The starting design is a nanobody (VHH) that sits against a mostly helical patch of thiamine-monophosphate kinase (thiL) from Prochlorococcus marinus. All structures and outcomes here are a model's predictions, plausible but not verified by measurement.

Target sequence: MLKEENTQEILHDLGEQEILNRLRKYMDYGQIDDDTALIKSYKKELIINTDMLVEDVHFSEITTNPNHIGWKAVATNLSDLACSGLEEVIGITVGLSAPSSTPWSWVDGVYTGIKAALNKFGGKLLGGDCSNGKQKTLCITALGTKGPLNLHRSNARPGDYLITSGPHGLSRLGLSLLLSDPITKSINVPNLLKEHAIKAHQEPQPPIKALQTLLKCKPYAMPWNAAATDSSDGLLEAIESLCRSSNCTAVVDHKNLPKHADWPSGKQWNDWCLEGGEDFELVVSLPPNWAKAWLKAMPCTKAIGRMKEGPAKAMWSNGETIQKAMDTKFEHF

Starting binder: QLQLVESGGGLVQAGGSLRLSCTASGFEYDMGWFRQGPGKEREFVASISVSGGNTRYADSVKGRFTISRDNAKNTLYLQMNSLKSEDTAVYYCAAVQQWITKEPREYNYWGKGTRVTVSS

The predicted pose of the binder on its target:
Amino acid sequence: MLKEENTQEILHDLGEQEILNRLRKYMDYGQIDDDTALIKSYKKELIINTDMLVEDVHFSEITTNPNHIGWKAVATNLSDLACSGLEEVIGITVGLSAPSSTPWSWVDGVYTGIKAALNKFGGKLLGGDCSNGKQKTLCITALGTKGPLNLHRSNARPGDYLITSGPHGLSRLGLSLLLSDPITKSINVPNLLKEHAIKAHQEPQPPIKALQTLLKCKPYAMPWNAAATDSSDGLLEAIESLCRSSNCTAVVDHKNLPKHADWPSGKQWNDWCLEGGEDFELVVSLPPNWAKAWLKAMPCTKAIGRMKEGPAKAMWSNGETIQKAMDTKFEHF
Amino acid sequence: QLQLVESGGGLVQAGGSLRLSCTASGFEYDMGWFRQGPGKEREFVASISVSGGNTRYADSVKGRFTISRDNAKNTLYLQMNSLKSEDTAVYYCAAVQQWITKEPREYNYWGKGTRVTVSS
């Protein structure tokens, strides 16, 4: 098999001015020659978030291509805004650092993925910067308006339903499939589940629709307060975070784990559902009437347990504390 | 309701090229091309994910056809090169909400098709 080398344009050969000229197509009219973006006055509170995606920390060329990287960078930012009660995405800025030897097609793919995500979820590319650096890095700042829901981890109360906006473990399975891990070969994973898992890993969906439906389902007389966090660091971590912030116990039933319909049985698969990470779903604690309305309106939601008085921890319904099973530690320093 | 309109079909000689377009009323979907030859079932040709990051091709068209999308124009393309008489079919644009697939029954929305005839 002959190996064909890509000889396409690289950033060094294009230079800064040509790179900026090519990026114009991703920006709105009138933004091209300004160092700043003008944001019109809003009568609503604004929310802002910054996330970094770093090569070999948050993405790799083995599991993602440039379009996926651009999409994921937007989706992770928007997931954070959604968990703060996002109403409308205003836009983003993009800081990109890459080696001079990087092909233009890589940069173009990243921005294509960014625009595809913005087109789907809202907002504009407001500006950004490109710089030479040794490691491919994206820094995205996202700006949006805050909606009426007061979402805080501390708002959980005894008697609430604990609910997820969607299934968990898919992104972790997708990663394992893309890496050809032995665990995925020891069980015949159905093709539809493989496809969903890979998509969840490469093109994650921030929980914006789930949030919008949650708002619409609020009973009229109920306060605008709800407890929520996202599950990007894993479902169990999200549940424990709610417990710590609200000084409540979460009681979870094994039978109610938020699994994909074709999810395999077994300890490993339950561990991935609980601890897999990068699932970008809402984990919400709601009073019963609101919970029942949301569960009915959005079939992908699942009641996984109840909040009760007690120490700040997650327990199984049999009274045992839920123990971390995966030997994972996500810390930058 | 999503509407899909194909164009660009026609008569072309074997070895020639043709570019199909599909204009959509909304473009937040994974998209695909299917085709149906005379007396045959509809078969998968190519698909592309919403970000553009995932493409798939039927074995019979790999290396000859290229699927692409322009989300700003809500337009899906199929560049068909090195056409063969076996490529003669009605070509359909299709869309699905959540994932790309080769199975026609998984797609939620369909265009009416555009005819491609490849003469020898």

Residues are numbered sequentially along each chain, without an antibody scheme. Binder S49, S51, G53 and N54 form hydrogen bonds across target N65, N67, H68, Q202 and E203, while binder V50 and S51 rest against target W71. Salt bridges join binder D30 to target K199 and binder R56 to target E195. Binder E28 leans on target K120, and binder W99 lies against target L192 and H196.

## Variant 1: D30E

Q: What do you predict D30E does to target engagement?

A: Engagement is probably much weaker. Binder D30 pairs with target K199 while sitting near the negative charge of target E203. Glutamate keeps the charge, yet the variant finds no reliable placement. Its extra carbon may misalign the salt bridge or push the charge toward E203.

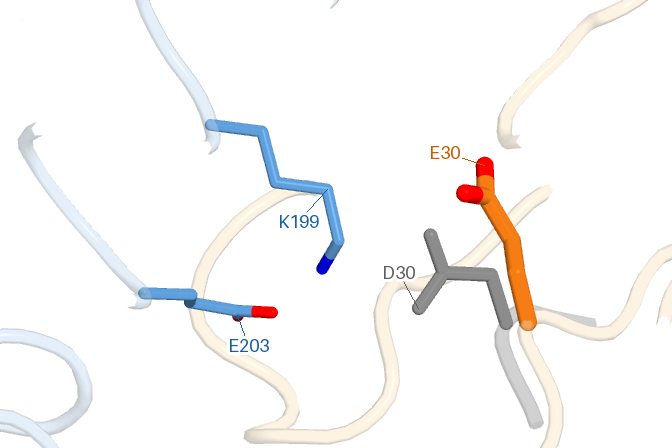
Binder D30E near target K199 and E203, with the old side chain gray, the new one orange and target residues blue. The close-ups each come from a single predicted structure, whose polar contacts are dashed; the description keeps to bonds found in a majority of the models.

## Variant 2: N54S

Q: Is N54S expected to strengthen binding?

A: Yes, likely. Serine keeps the asparagine's hydrogen bonds to target H68 and Q202, and binder S51 now also rests against target N67. The smaller polar side chain may let the loop settle closer. This variant becomes the current lead.

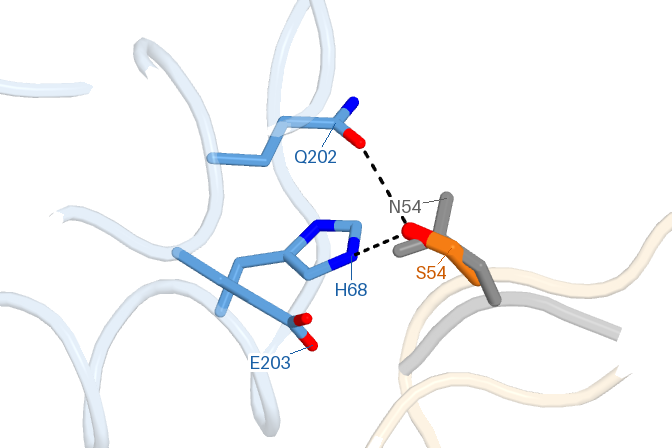
Binder N54S with target H68, Q202 and E203.

## Variant 3: S51W and I100N

Q: Do S51W and I100N together leave predicted affinity intact?

A: No, predicted affinity drops sharply. Binder S51 nestles among target N67, W71 and E203, hydrogen bonding to N67 and E203, whereas binder I100 only grazes target H196. The variant cannot be docked with confidence. Tryptophan may overfill the serine's space, but neither substitution is tested alone.

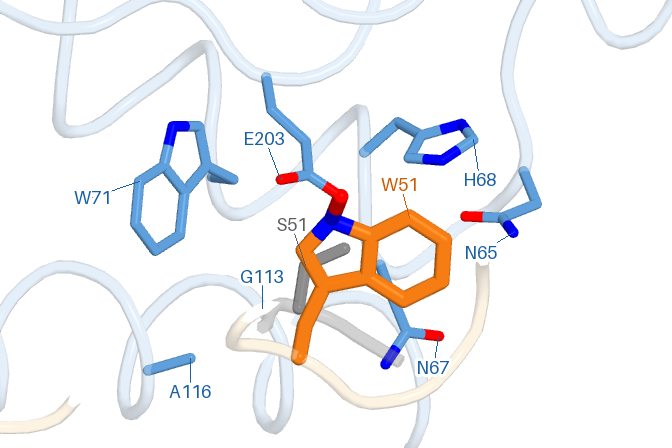
Binder S51W amid target residues including N67, W71 and E203.

## Variant 4: S51N and I100T

Q: How do you expect S51N with I100T to affect engagement?

A: It probably becomes far weaker. The same close contacts at binder position 51 and light touch at 100 are at stake, and no dependable complex emerges. Even asparagine may be too large for the serine's niche, although I100T could share responsibility.

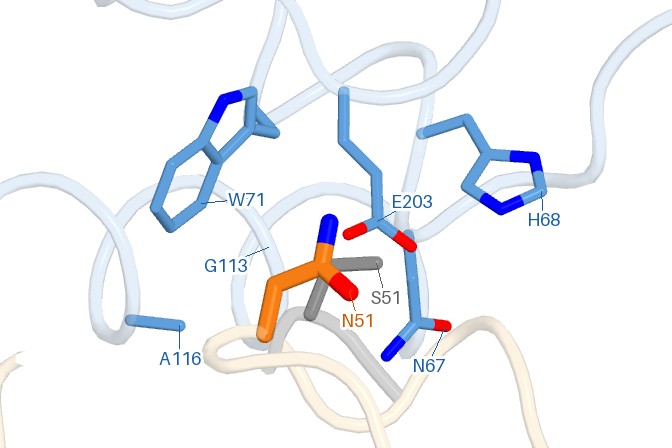
Binder S51N amid target residues including N67, H68, W71 and E203.

## Variant 5: W99F

Q: Is W99F expected to tighten binding?

A: No, it probably weakens it greatly. In the current lead, binder W99 presses against target H196. With phenylalanine, the binder's position becomes uncertain. An aromatic ring alone seems insufficient, perhaps because the site needs tryptophan's broader surface or its hydrogen-bonding NH.

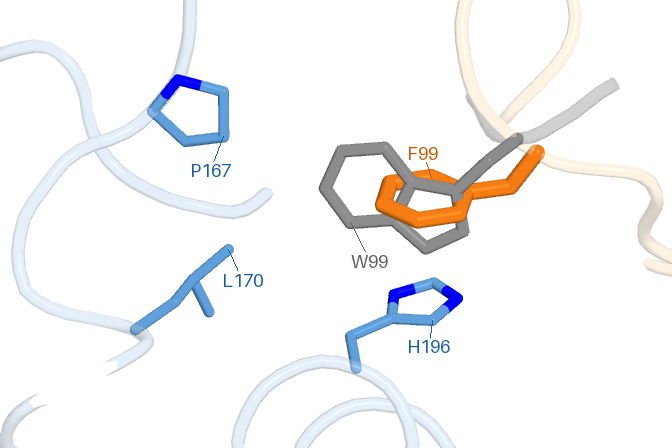
Binder W99F with target P167, L170 and H196.

## Variant 6: E103N

Q: Does E103N preserve the binder's predicted affinity?

A: No, computed affinity falls steeply. Binder E103 only brushes target L192 and H196, yet the asparagine variant has no trustworthy placement. The substitution removes a charge and shortens the side chain, but these faint contacts do not explain so large an effect.

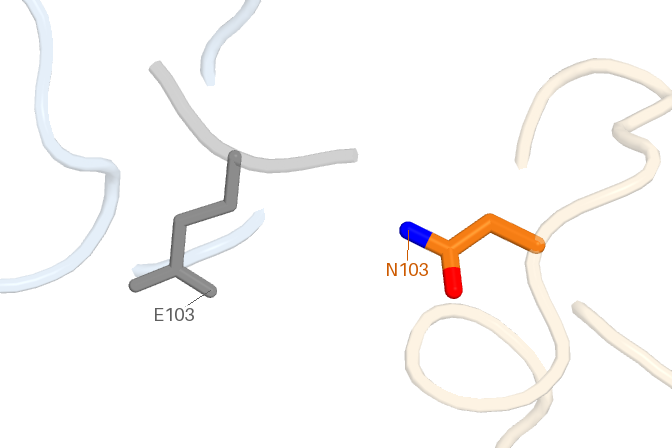
Binder E103N, with the old binder laid onto the new pose and no target residue near enough to draw.

## Variant 7: R56Y and I100S

Q: What consequence do you predict for R56Y combined with I100S?

A: Probably stronger engagement. Binder position 56 trades its salt bridge with target E195 for a light touch on I198, and binder position 100 shifts from grazing target H196 to grazing E195. Elsewhere, binder Q97 gains a backbone hydrogen bond to target K120, while binder S51 loses one to target E203.

The local contacts do not explain the gain, which may reflect a small repositioning of the binder. Neither substitution can take sole credit, and both join N54S in the current lead.

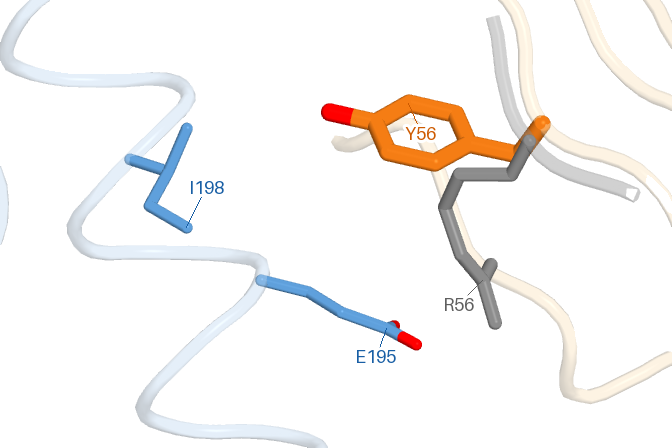
Binder R56Y with target E195 and I198.

## Variant 8: G53A

Q: Is G53A predicted to strengthen binding?

A: No, predicted binding is much weaker. Binder G53 makes a backbone hydrogen bond to target N65, and the alanine variant lacks a convincing fit. Glycine permits tight turns and close approaches, so an added methyl group may strain the loop or crowd the target.

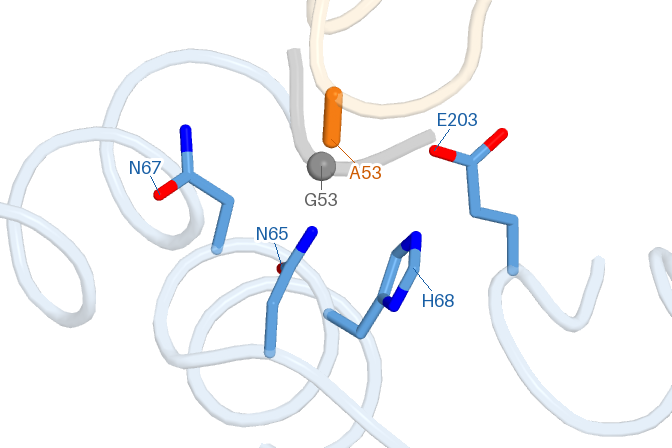
Binder G53A with target N65, N67, H68 and E203.

## Variant 9: D30I

Q: Does D30I leave predicted affinity intact?

A: No, modelled affinity drops severely. Isoleucine removes the like charge near target E203, but it cannot form a salt bridge with target K199, and the docking becomes unreliable. Together with D30E, this suggests that binder position 30 needs both negative charge and short reach.

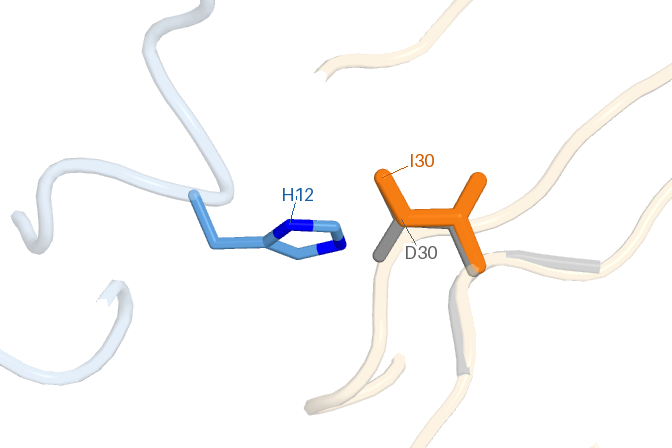
Binder D30I with target H12, the old binder laid onto the new pose.

## Variant 10: Q97F

Q: What do you expect Q97F to do to engagement?

A: Probably little changes. Binder F97 retains the backbone hydrogen bond to target K120 and adds packing against it. Binder Y56 and Q98 settle against target K199 and Q205 respectively, and binder G53 gains a backbone hydrogen bond to target H68.

However, binder S51 loses packing with target N67 and E203, and binder S54 loses its hydrogen bond to target Q202. Gains and losses may cancel. The current lead keeps Q97.

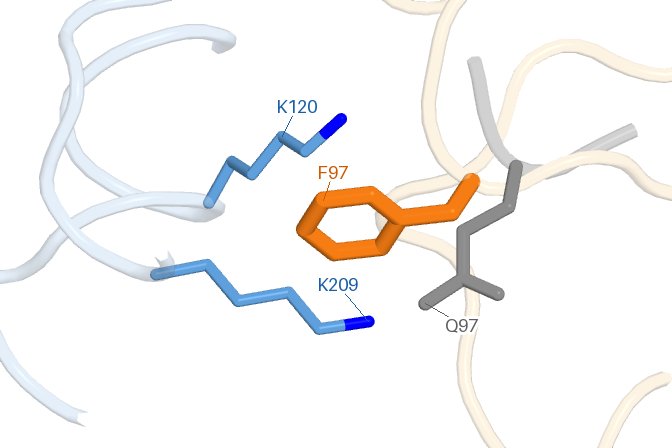
Binder Q97F with target K120 and K209.

## Variant 11: Y56R and Q98V

Q: Are Y56R and Q98V together expected to strengthen binding?

A: No, they probably weaken it drastically. Binder Y56 and Q98 only skim target I198 and K199 respectively, which hardly explains why the variant cannot be placed reliably. Arginine at 56 is tolerated in earlier leads, so the branched valine may be disturbing its loop, but the pair leaves this unresolved.

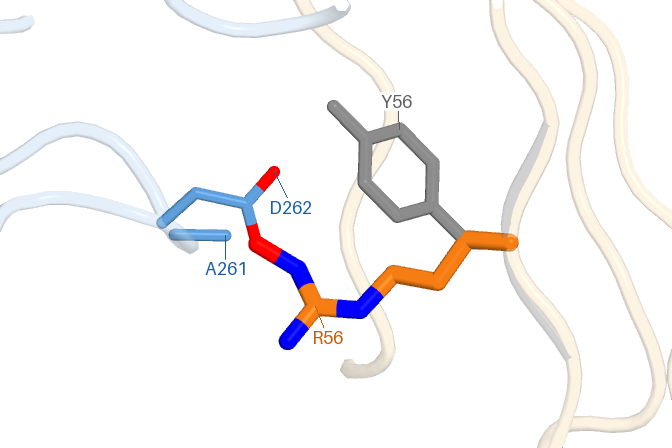
Binder Y56R with target A261 and D262, the old binder laid onto the new pose.

## Variant 12: Q97Y

Q: Does Q97Y leave modelled affinity where it is?

A: No, predicted affinity actually increases. Binder Y97 keeps the backbone hydrogen bond to target K120 and lies against both K120 and K209. Binder Y56, Q98 and W99 gain packing with target K199, Q205 and A200 respectively. Binder S51 gives up packing with target E203, and binder T101 loses a hydrogen bond to target E195.

Aromatic rings suit the long hydrocarbon stems of lysines. Since phenylalanine is roughly neutral here, tyrosine's advantage may come from its polar tip and extra reach toward target K209. Q97Y joins the current lead.

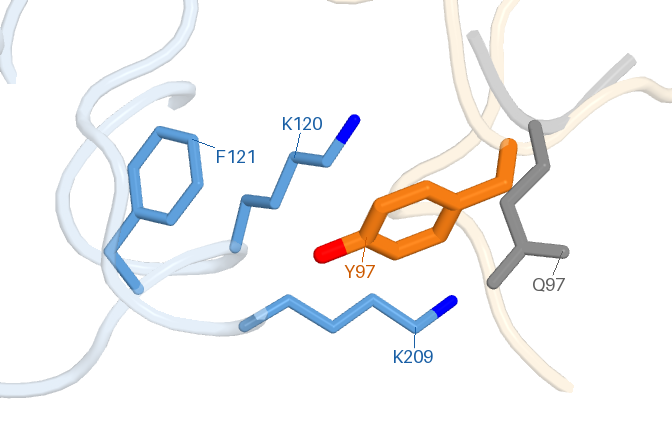
Binder Q97Y with target K120, F121 and K209.

## Variant 13: K102T

Q: How do you predict K102T affects engagement?

A: It probably stays about the same. Threonine keeps the lysine's backbone hydrogen bond and packing with target E195 and adds a side-chain hydrogen bond to it, while binder S51 loses packing with target N67. The backbone contact, available to either residue, may matter most. The current lead retains K102.

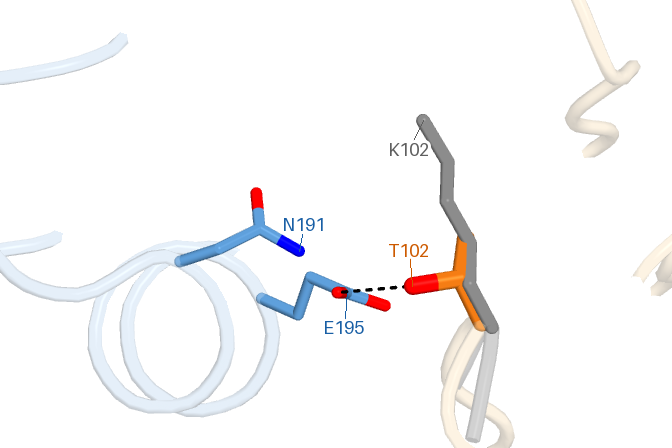
Binder K102T with target N191 and E195.

## Variant 14: E106W

Q: Is E106W predicted to improve binding?

A: No, it probably makes binding far weaker. Binder E106 rests against target L192 and hydrogen bonds to target H196, whereas the tryptophan variant yields no credible arrangement. The bulky ring cannot accept a hydrogen bond as glutamate does, and it may not fit.

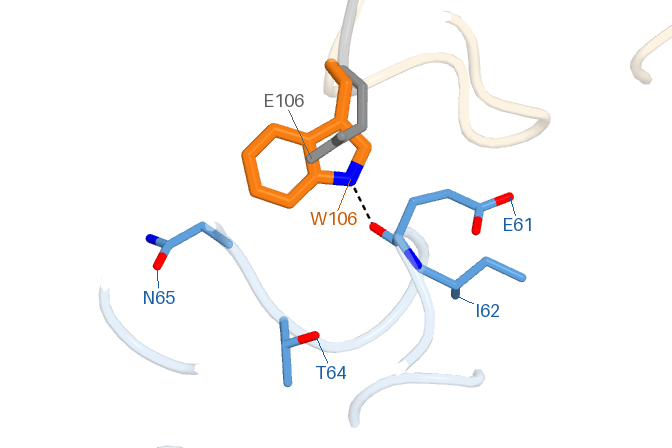
Binder E106W with target E61, I62, T64 and N65, the old binder laid onto the new pose.

## The resulting design

The best design overall carries N54S, R56Y, Q97Y and I100S. It is predicted to bind far better than the start, with moderate confidence in its modelled interface.

Final binder: QLQLVESGGGLVQAGGSLRLSCTASGFEYDMGWFRQGPGKEREFVASISVSGGSTYYADSVKGRFTISRDNAKNTLYLQMNSLKSEDTAVYYCAAVYQWSTKEPREYNYWGKGTRVTVSS

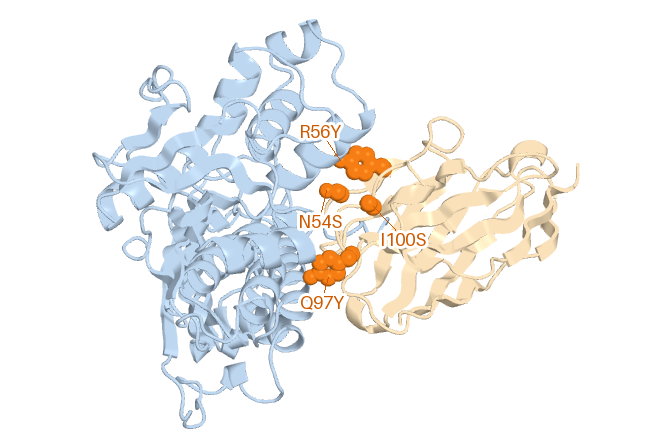
The whole final complex, with the target pale blue, the binder pale orange and side chains that differ from the start as orange spheres.

## What this target wants

The predictions favor small binder residues facing target N65, N67, H68, Q202 and E203: hydrogen-bonding serines at 49, 51 and 54, and glycine at 53, with binder V50 against target W71. At binder position 30, they favor a short acidic side chain paired with target K199.

Aromatic residues provide broader contact. Binder Y97 meets target K120 and K209, while binder W99 spreads over target H196, K199, A200 and Q205 and hydrogen bonds to the backbone of E203. Binder Y56 and S100, favored as a pair, both contact target K199 in the final model. Binder T101, K102 and E106 line target L192, E195 and H196, with threonine also tolerated at 102.

The predictions argue against lengthening or neutralizing binder D30, enlarging G53, shrinking W99, or introducing E103N or E106W. Larger residues at 51 and valine at 98 also look risky, though that evidence comes only from paired substitutions.